# Fitting a helical minibinder to a fasciclin family protein

The surface this binder covered centred on a short helix of the target, a fasciclin family protein from Bacteroidota. The helix offered hydrophobic side chains alongside a serine, a lysine and an arginine, with loops and strands nearby. The 69-residue binder lay against it with two helices of its own.

Target sequence: MKYPTILVCLFFTLCFSLSAQEITTANSPLVGASGESIVNSTANSKNHQTLLAVMRATDLEELLDQSGPFTVFAPSDRAFENLSGKSVKDLLDPKNKKELKDLLTYHIVAGYISASKILKAMCRGKGKATFTTVQGDTITATMKGIDIILTDSFGNKATIVVADSNQKNGVIHEIDSVILPGKI

Starting binder: GSSSGFEKLEKAFEKKEEMYELAKKLFEKKLKNSKNKKRRKAIKKFLRALKTIFIKSLIIMMKEQLKKA

Structure prediction before any mutation:
Amino acid sequence: MKYPTILVCLFFTLCFSLSAQEITTANSPLVGASGESIVNSTANSKNHQTLLAVMRATDLEELLDQSGPFTVFAPSDRAFENLSGKSVKDLLDPKNKKELKDLLTYHIVAGYISASKILKAMCRGKGKATFTTVQGDTITATMKGIDIILTDSFGNKATIVVADSNQKNGVIHEIDSVILPGKI
Amino acid sequence: GSSSGFEKLEKAFEKKEEMYELAKKLFEKKLKNSKNKKRRKAIKKFLRALKTIFIKSLIIMMKEQLKKA
């Protein structure tokens, strides 16, 4: 760790504390948007296997792999286990395919919506941001303490526990609970 | 509500985001130009820390604004 590392640490401390000096560099970013797709990242995660199964059961895996950008609010496997009144087996029953597709697409917003964009949207909404999902119903983002909370159509809440998992075709935010669209 | 407070907050977020993006671009350039494995790993770790501190600063600022509203 040489002088550039120390200099940037000092710069970031000043930015965090109070005033900041703009660094004017004319160079474009040299590191492209490389990495995994949303689907590949989900498949490689030990914590999102139920979500991957839902993507496959709804025939949306290819769309989520090859299109975008998408923002995915990804429930963990534990979040799916806590879903009231349903086992994973029942959720994946082919008879429930339409309901499952509505559920999956309710966790997806078109566009590249980082945590900073969510917070900026809250500024415009005076502490509250509303996003229309691919399914069509809205989700609402607010703050509780230092946590960003999503509220679904029924008033159920999910906490973003890992934000800004950037992928080739979008961003994944892990949530601790499944959110439900209003048409059940 | 204090719409002026949230408008000032949004502008402050934009300024912090611009500074973050400039620092990120600088270190992404250093990463691309570096072939040393230890230096590349250190730069990647720093970039993750930089994003974390940036987001935490926005969260703290929003929390403070919400206390006033």

All structures and binding effects here were predicted from modelled interfaces, and none was measured. Each step mutated the running best, the most favorable design up to that point.

## The charged face of the target helix

Step 1 changed glutamate 17 to aspartate and yielded a binder predicted to be looser. In the binder's first helix, Glu17 had formed a salt bridge with target Lys120 and a hydrogen bond to target Ser116. Aspartate kept only the salt bridge as the pose shifted, probably because it was one carbon too short to serve both partners.

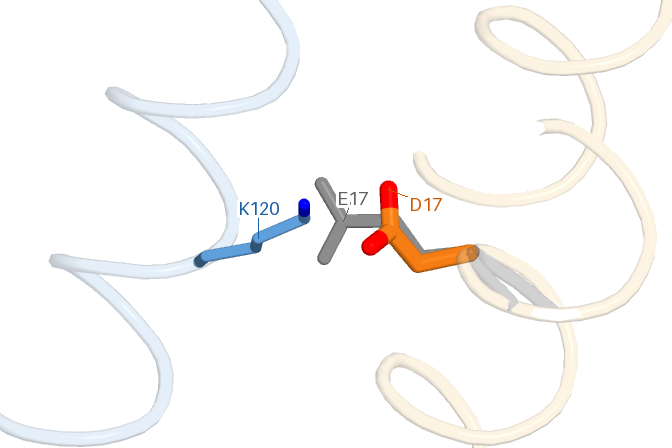
Glutamate 17 to aspartate near target Lys120, with the old binder laid onto the new pose, the old side chain gray, the new one orange and target residues blue. The close-ups each come from a single predicted structure, whose polar contacts are dashed; the text follows the consensus of the predictions, so the two can differ.

In step 2, phenylalanine 6 to glutamine seemed to hurt predicted binding. The ring, early in the first helix, had rested on target Cys123, Lys126 and Gly127. Glutamine met Cys123 and Arg124 instead, and binder Glu10 and Phe13 slipped off Cys123. A polar amide was likely a poor substitute for a broad hydrophobic face.

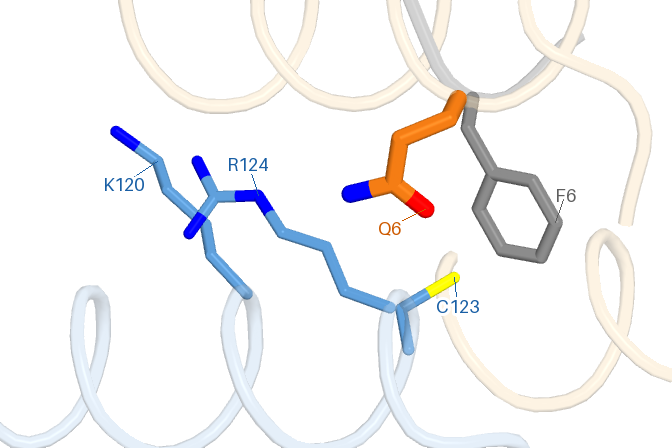
Phenylalanine 6 to glutamine near target Lys120, Cys123 and Arg124, with the old binder laid onto the new pose.

## Around target Ser116

Step 3 took leucine 58 to phenylalanine, which, per the model, probably impaired recognition of the target severely. Leu58, in the second helix, had nestled against target Ser116 and Leu119. The variant could not be placed reliably, suggesting too little room for a rigid ring.

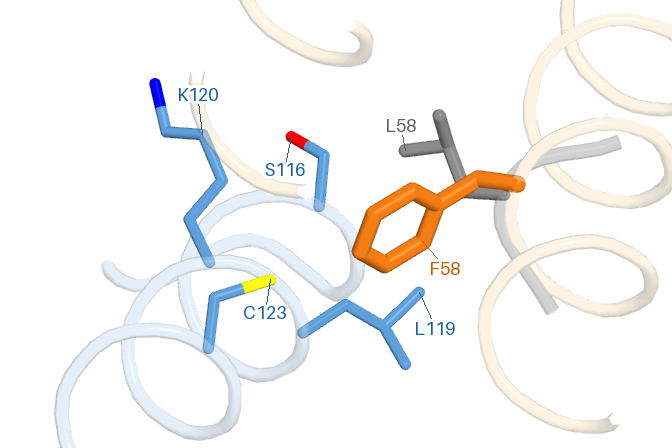
Leucine 58 to phenylalanine, laid onto the earlier pose beside target Ser116, Leu119, Lys120 and Cys123.

After glutamate 17 to tyrosine in step 4, predicted affinity decreased. No dependable pose emerged, but an uncharged tyrosine could not have preserved the salt bridge to target Lys120. Together with step 1, this suggested that both charge and reach mattered.

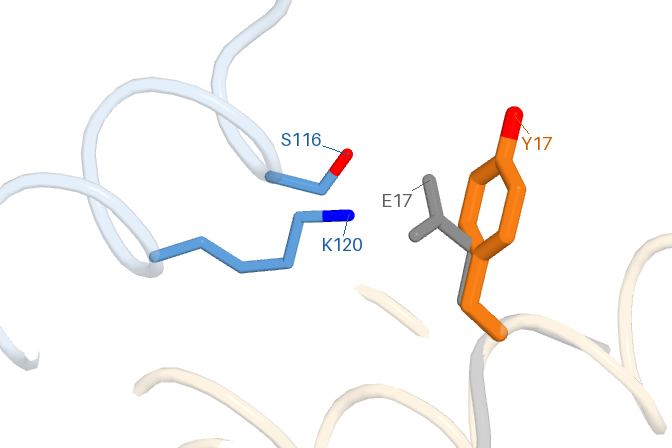
Glutamate 17 to tyrosine, laid onto the earlier pose beside target Ser116 and Lys120.

Step 5 evaluated glutamate 18 to aspartate, lysine 29 to serine, alanine 42 to glutamate and phenylalanine 54 to isoleucine, and the result was predicted to bind far more loosely. Only Phe54 had touched the target consistently, at Ser116. Losing its ring was a possible cause, but the pose was uncertain and no mutation was isolated. The starting design remained the running best.

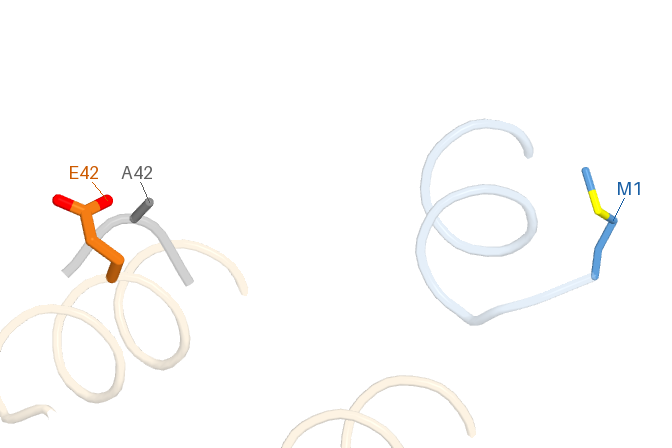
Alanine 42 to glutamate, shown with target Met1.

## The loop at target Ile146 and the periphery

For the lysine 63 to arginine variant of step 6, predicted affinity improved. Both side chains, late in the second helix, only grazed target Gly145 and Ile146, so local contacts did not explain the gain. The pose shifted: binder Phe46 reached target Phe12, and binder Lys51 traded a hydrogen bond to the backbone of target Asp164 for a salt bridge with that residue. Arg63 was carried forward.

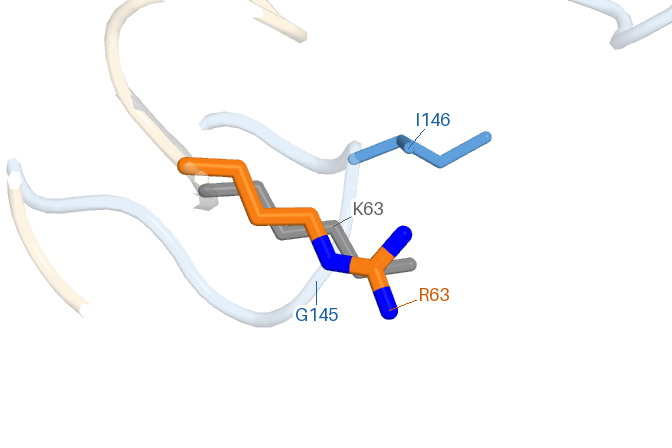
Lysine 63 to arginine beside target Gly145 and Ile146.

Step 7, lysine 25 to arginine, gave a binder computed to be about equivalent to the running best. Neither residue held a steady contact from this first-helix position. Binder Met19 and Phe46 left target Phe11 and Phe12 at no evident cost, and Lys25 stayed.

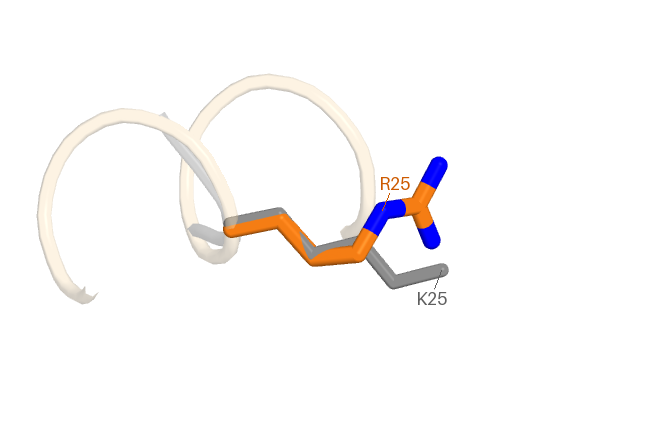
Lysine 25 to arginine, with the old binder laid onto the new pose and no target residue close enough to draw.

Step 8 combined leucine 9 to histidine, glutamate 17 to lysine, arginine 48 to alanine and leucine 50 to phenylalanine, which seemed to hurt predicted binding badly. The original residues had met target Cys123, Lys120, Asn27 and Phe11, respectively, and the variant lacked a credible pose. A positive charge facing Lys120 could have been repulsive, though any of the mutations might have contributed.

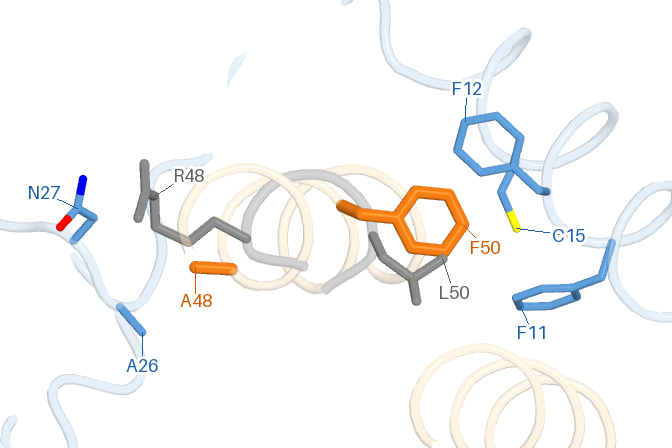
Leucine 50 to phenylalanine and arginine 48 to alanine, laid onto the earlier pose near target Phe11, Phe12 and Asn27.

In step 9, isoleucine 59 to threonine probably enhanced recognition greatly, according to the model. This second-helix position kept its packing against target Leu119, Met143 and Ile146 and added a hydrogen bond to the Ile146 backbone. Threonine is branched like isoleucine but carries a hydroxyl, which plausibly suited a hydrophobic patch with an available backbone partner. The pose also shifted, bringing binder Glu10 and Glu14 against target Lys120 and restoring Lys51's backbone hydrogen bond in place of its salt bridge. Thr59 joined Arg63 in the running best.

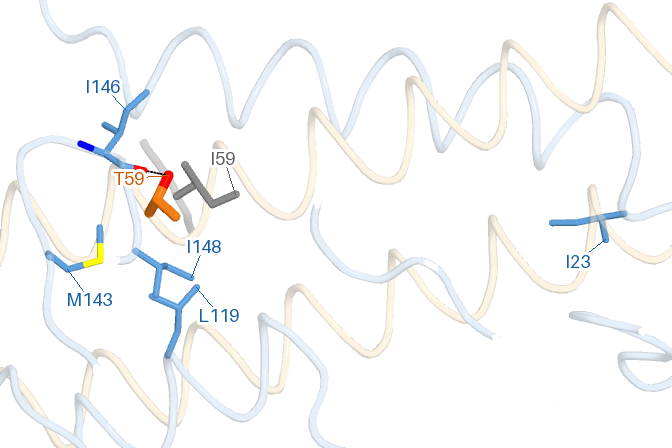
Isoleucine 59 to threonine among target Leu119, Met143, Ile146 and Ile148.

Following lysine 11 to arginine in step 10, predicted affinity was maintained. The swap conserved charge at a first-helix position with no lasting target contact, and it was not kept.

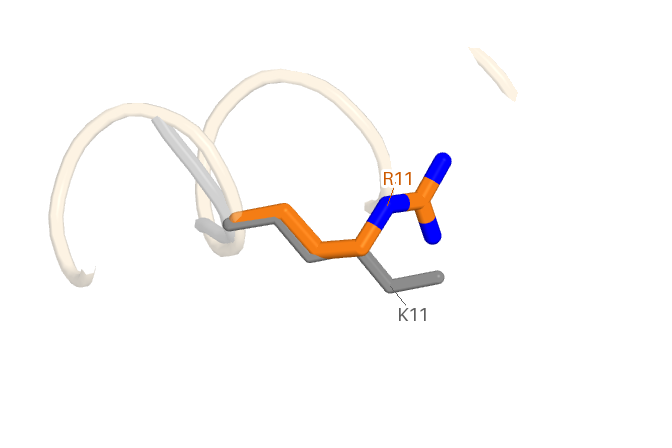
Lysine 11 to arginine, with no target residue close enough to draw.

Step 11 tested alanine 69 to valine, and the binder was modelled as about as tight as the running best. Neither side chain engaged the target from the binder's tail, so the extra hydrophobic bulk apparently had nothing to cover. Ala69 stayed.

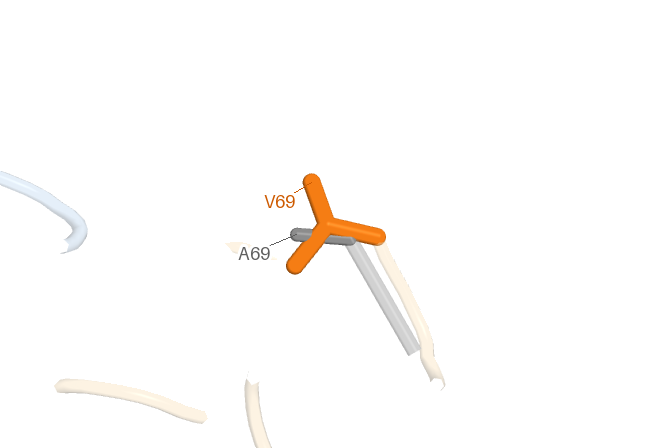
Alanine 69 to valine, with the old binder laid onto the new pose and no target residue within drawing range.

With lysine 16 to tyrosine in step 12, computed affinity held steady. Lysine had brushed target Phe12 from the first helix, whereas tyrosine settled against target Val8. Binder Glu14 meanwhile left target Lys120, perhaps offsetting the new contact, and the mutation was set aside.

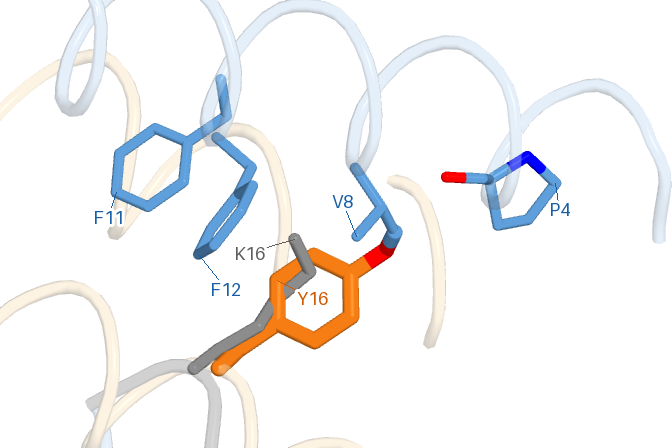
Lysine 16 to tyrosine near target Val8, Phe11 and Phe12.

## Along target Leu119, Lys120 and Cys123

Step 13 changed phenylalanine 13 to tryptophan and yielded a far looser binder in the prediction. Phe13 had pressed from the first helix onto target Leu119, Lys120 and Cys123. No trustworthy pose was found for tryptophan, whose double ring may have been too large for the site.

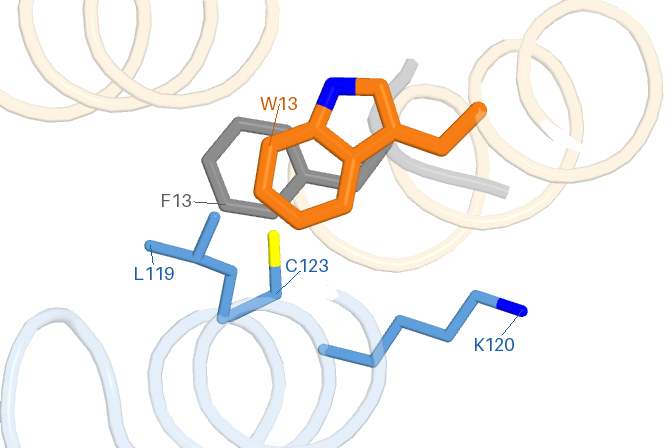
Phenylalanine 13 to tryptophan beside target Leu119, Lys120 and Cys123.

In step 14, glutamate 14 to tryptophan, glutamate 17 to glutamine, methionine 19 to glycine and isoleucine 53 to tyrosine together seemed very harmful to predicted binding. Both glutamates had engaged target Lys120, Met19 had touched target Phe16, and Ile53 had no regular partner. Lost negative charge or a helix loosened by glycine could have mattered, but the unresolved pose could not distinguish them.

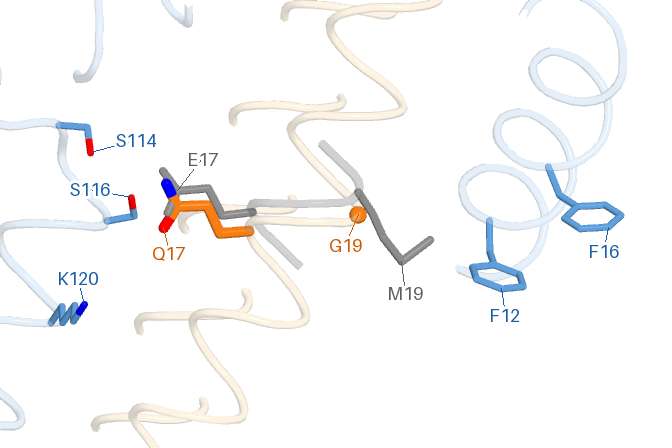
Glutamate 17 to glutamine and methionine 19 to glycine near target Phe16, Ser116 and Lys120.

Per the model, step 15's leucine 58 to tyrosine probably impaired recognition sharply. As with phenylalanine, leucine's fit against target Ser116 and Leu119 gave way to an unreliable pose, strengthening the inference that an aromatic ring crowded this spot.

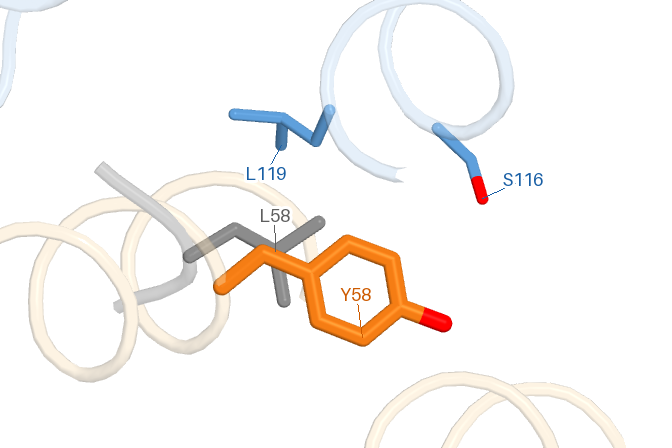
Leucine 58 to tyrosine beside target Ser116 and Leu119.

After step 16's leucine 9 to methionine, glutamate 10 to arginine, phenylalanine 46 to asparagine and leucine 50 to isoleucine, expected affinity fell steeply. Leu9 had touched target Cys123 and Leu50 target Phe11, while Phe46 had no steady partner. Glu10 had formed a salt bridge with target Arg124, making charge reversal a suspect, though it was never tested alone and the pose was indeterminate.

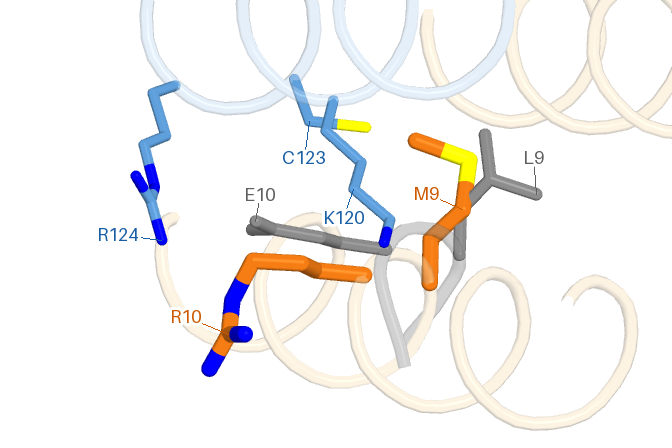
Glutamate 10 to arginine and leucine 9 to methionine near target Lys120, Cys123 and Arg124.

Step 17 evaluated phenylalanine 6 to lysine, producing a binder predicted to be far looser than the running best. It had no convincing pose. Like glutamine, lysine removed the ring covering target Cys123, Lys126 and Gly127, and its charge may also have been unwelcome near Arg124 and Lys126.

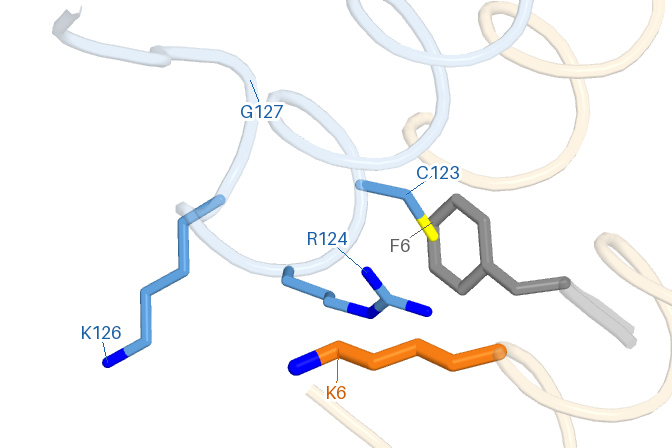
Phenylalanine 6 to lysine near target Cys123, Arg124, Lys126 and Gly127.

For step 18's combination of glutamate 7 to alanine, phenylalanine 13 to isoleucine, serine 57 to threonine and alanine 69 to valine, predicted affinity improved. Only position 13 steadily touched the target, keeping Leu119 and Lys120 but releasing Cys123. Binder Ile55 gained target Ala163, while Thr59 left Leu119. A smaller residue at 13 may have eased the fit, but no single mutation could be credited, and Val69 alone had been neutral. All four were kept.

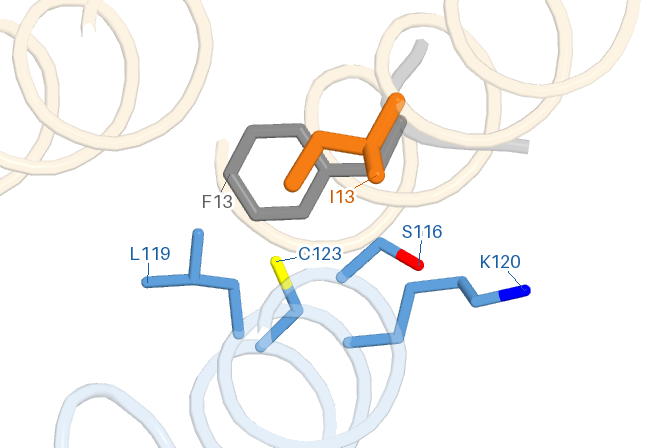
Phenylalanine 13 to isoleucine beside target Ser116, Leu119, Lys120 and Cys123.

## The resulting interface

The best design overall carried Ala7, Ile13, Thr57, Thr59, Arg63 and Val69. Its interface was modelled with confidence, and it was predicted to bind far better than the start.

Final binder: GSSSGFAKLEKAIEKKEEMYELAKKLFEKKLKNSKNKKRRKAIKKFLRALKTIFIKTLTIMMREQLKKV

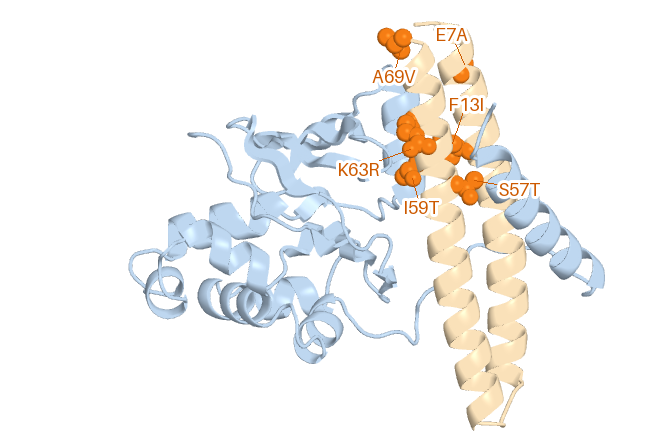
The final complex, with the target pale blue, the binder pale orange and side chains that differ from the start as orange spheres.

## What this target wants

Along the target helix, the predictions favored hydrophobic side chains of the right size: phenylalanine at binder position 6 over target Cys123, leucine at 58 against Ser116 and Leu119, and isoleucine or phenylalanine at 13. They favored glutamate at 17, long enough to reach both Ser116 and Lys120. Binder Glu10 paired with target Arg124, and Leu9, Phe54, Ile55 and Met62 added packing, though none of these was tested alone.

At the target's Ile146 loop, the predictions favored threonine at binder position 59, which both packed and hydrogen-bonded to the backbone, and arginine at 63, for less clear reasons. Peripheral swaps at 11, 16, 25 and 69 made little difference.

The models argued against rings at 58, tryptophan at 13, polar or positive residues at 6, and shortening or neutralizing Glu17. More tentatively, they disfavored positive charges facing target Lys120 and Arg124.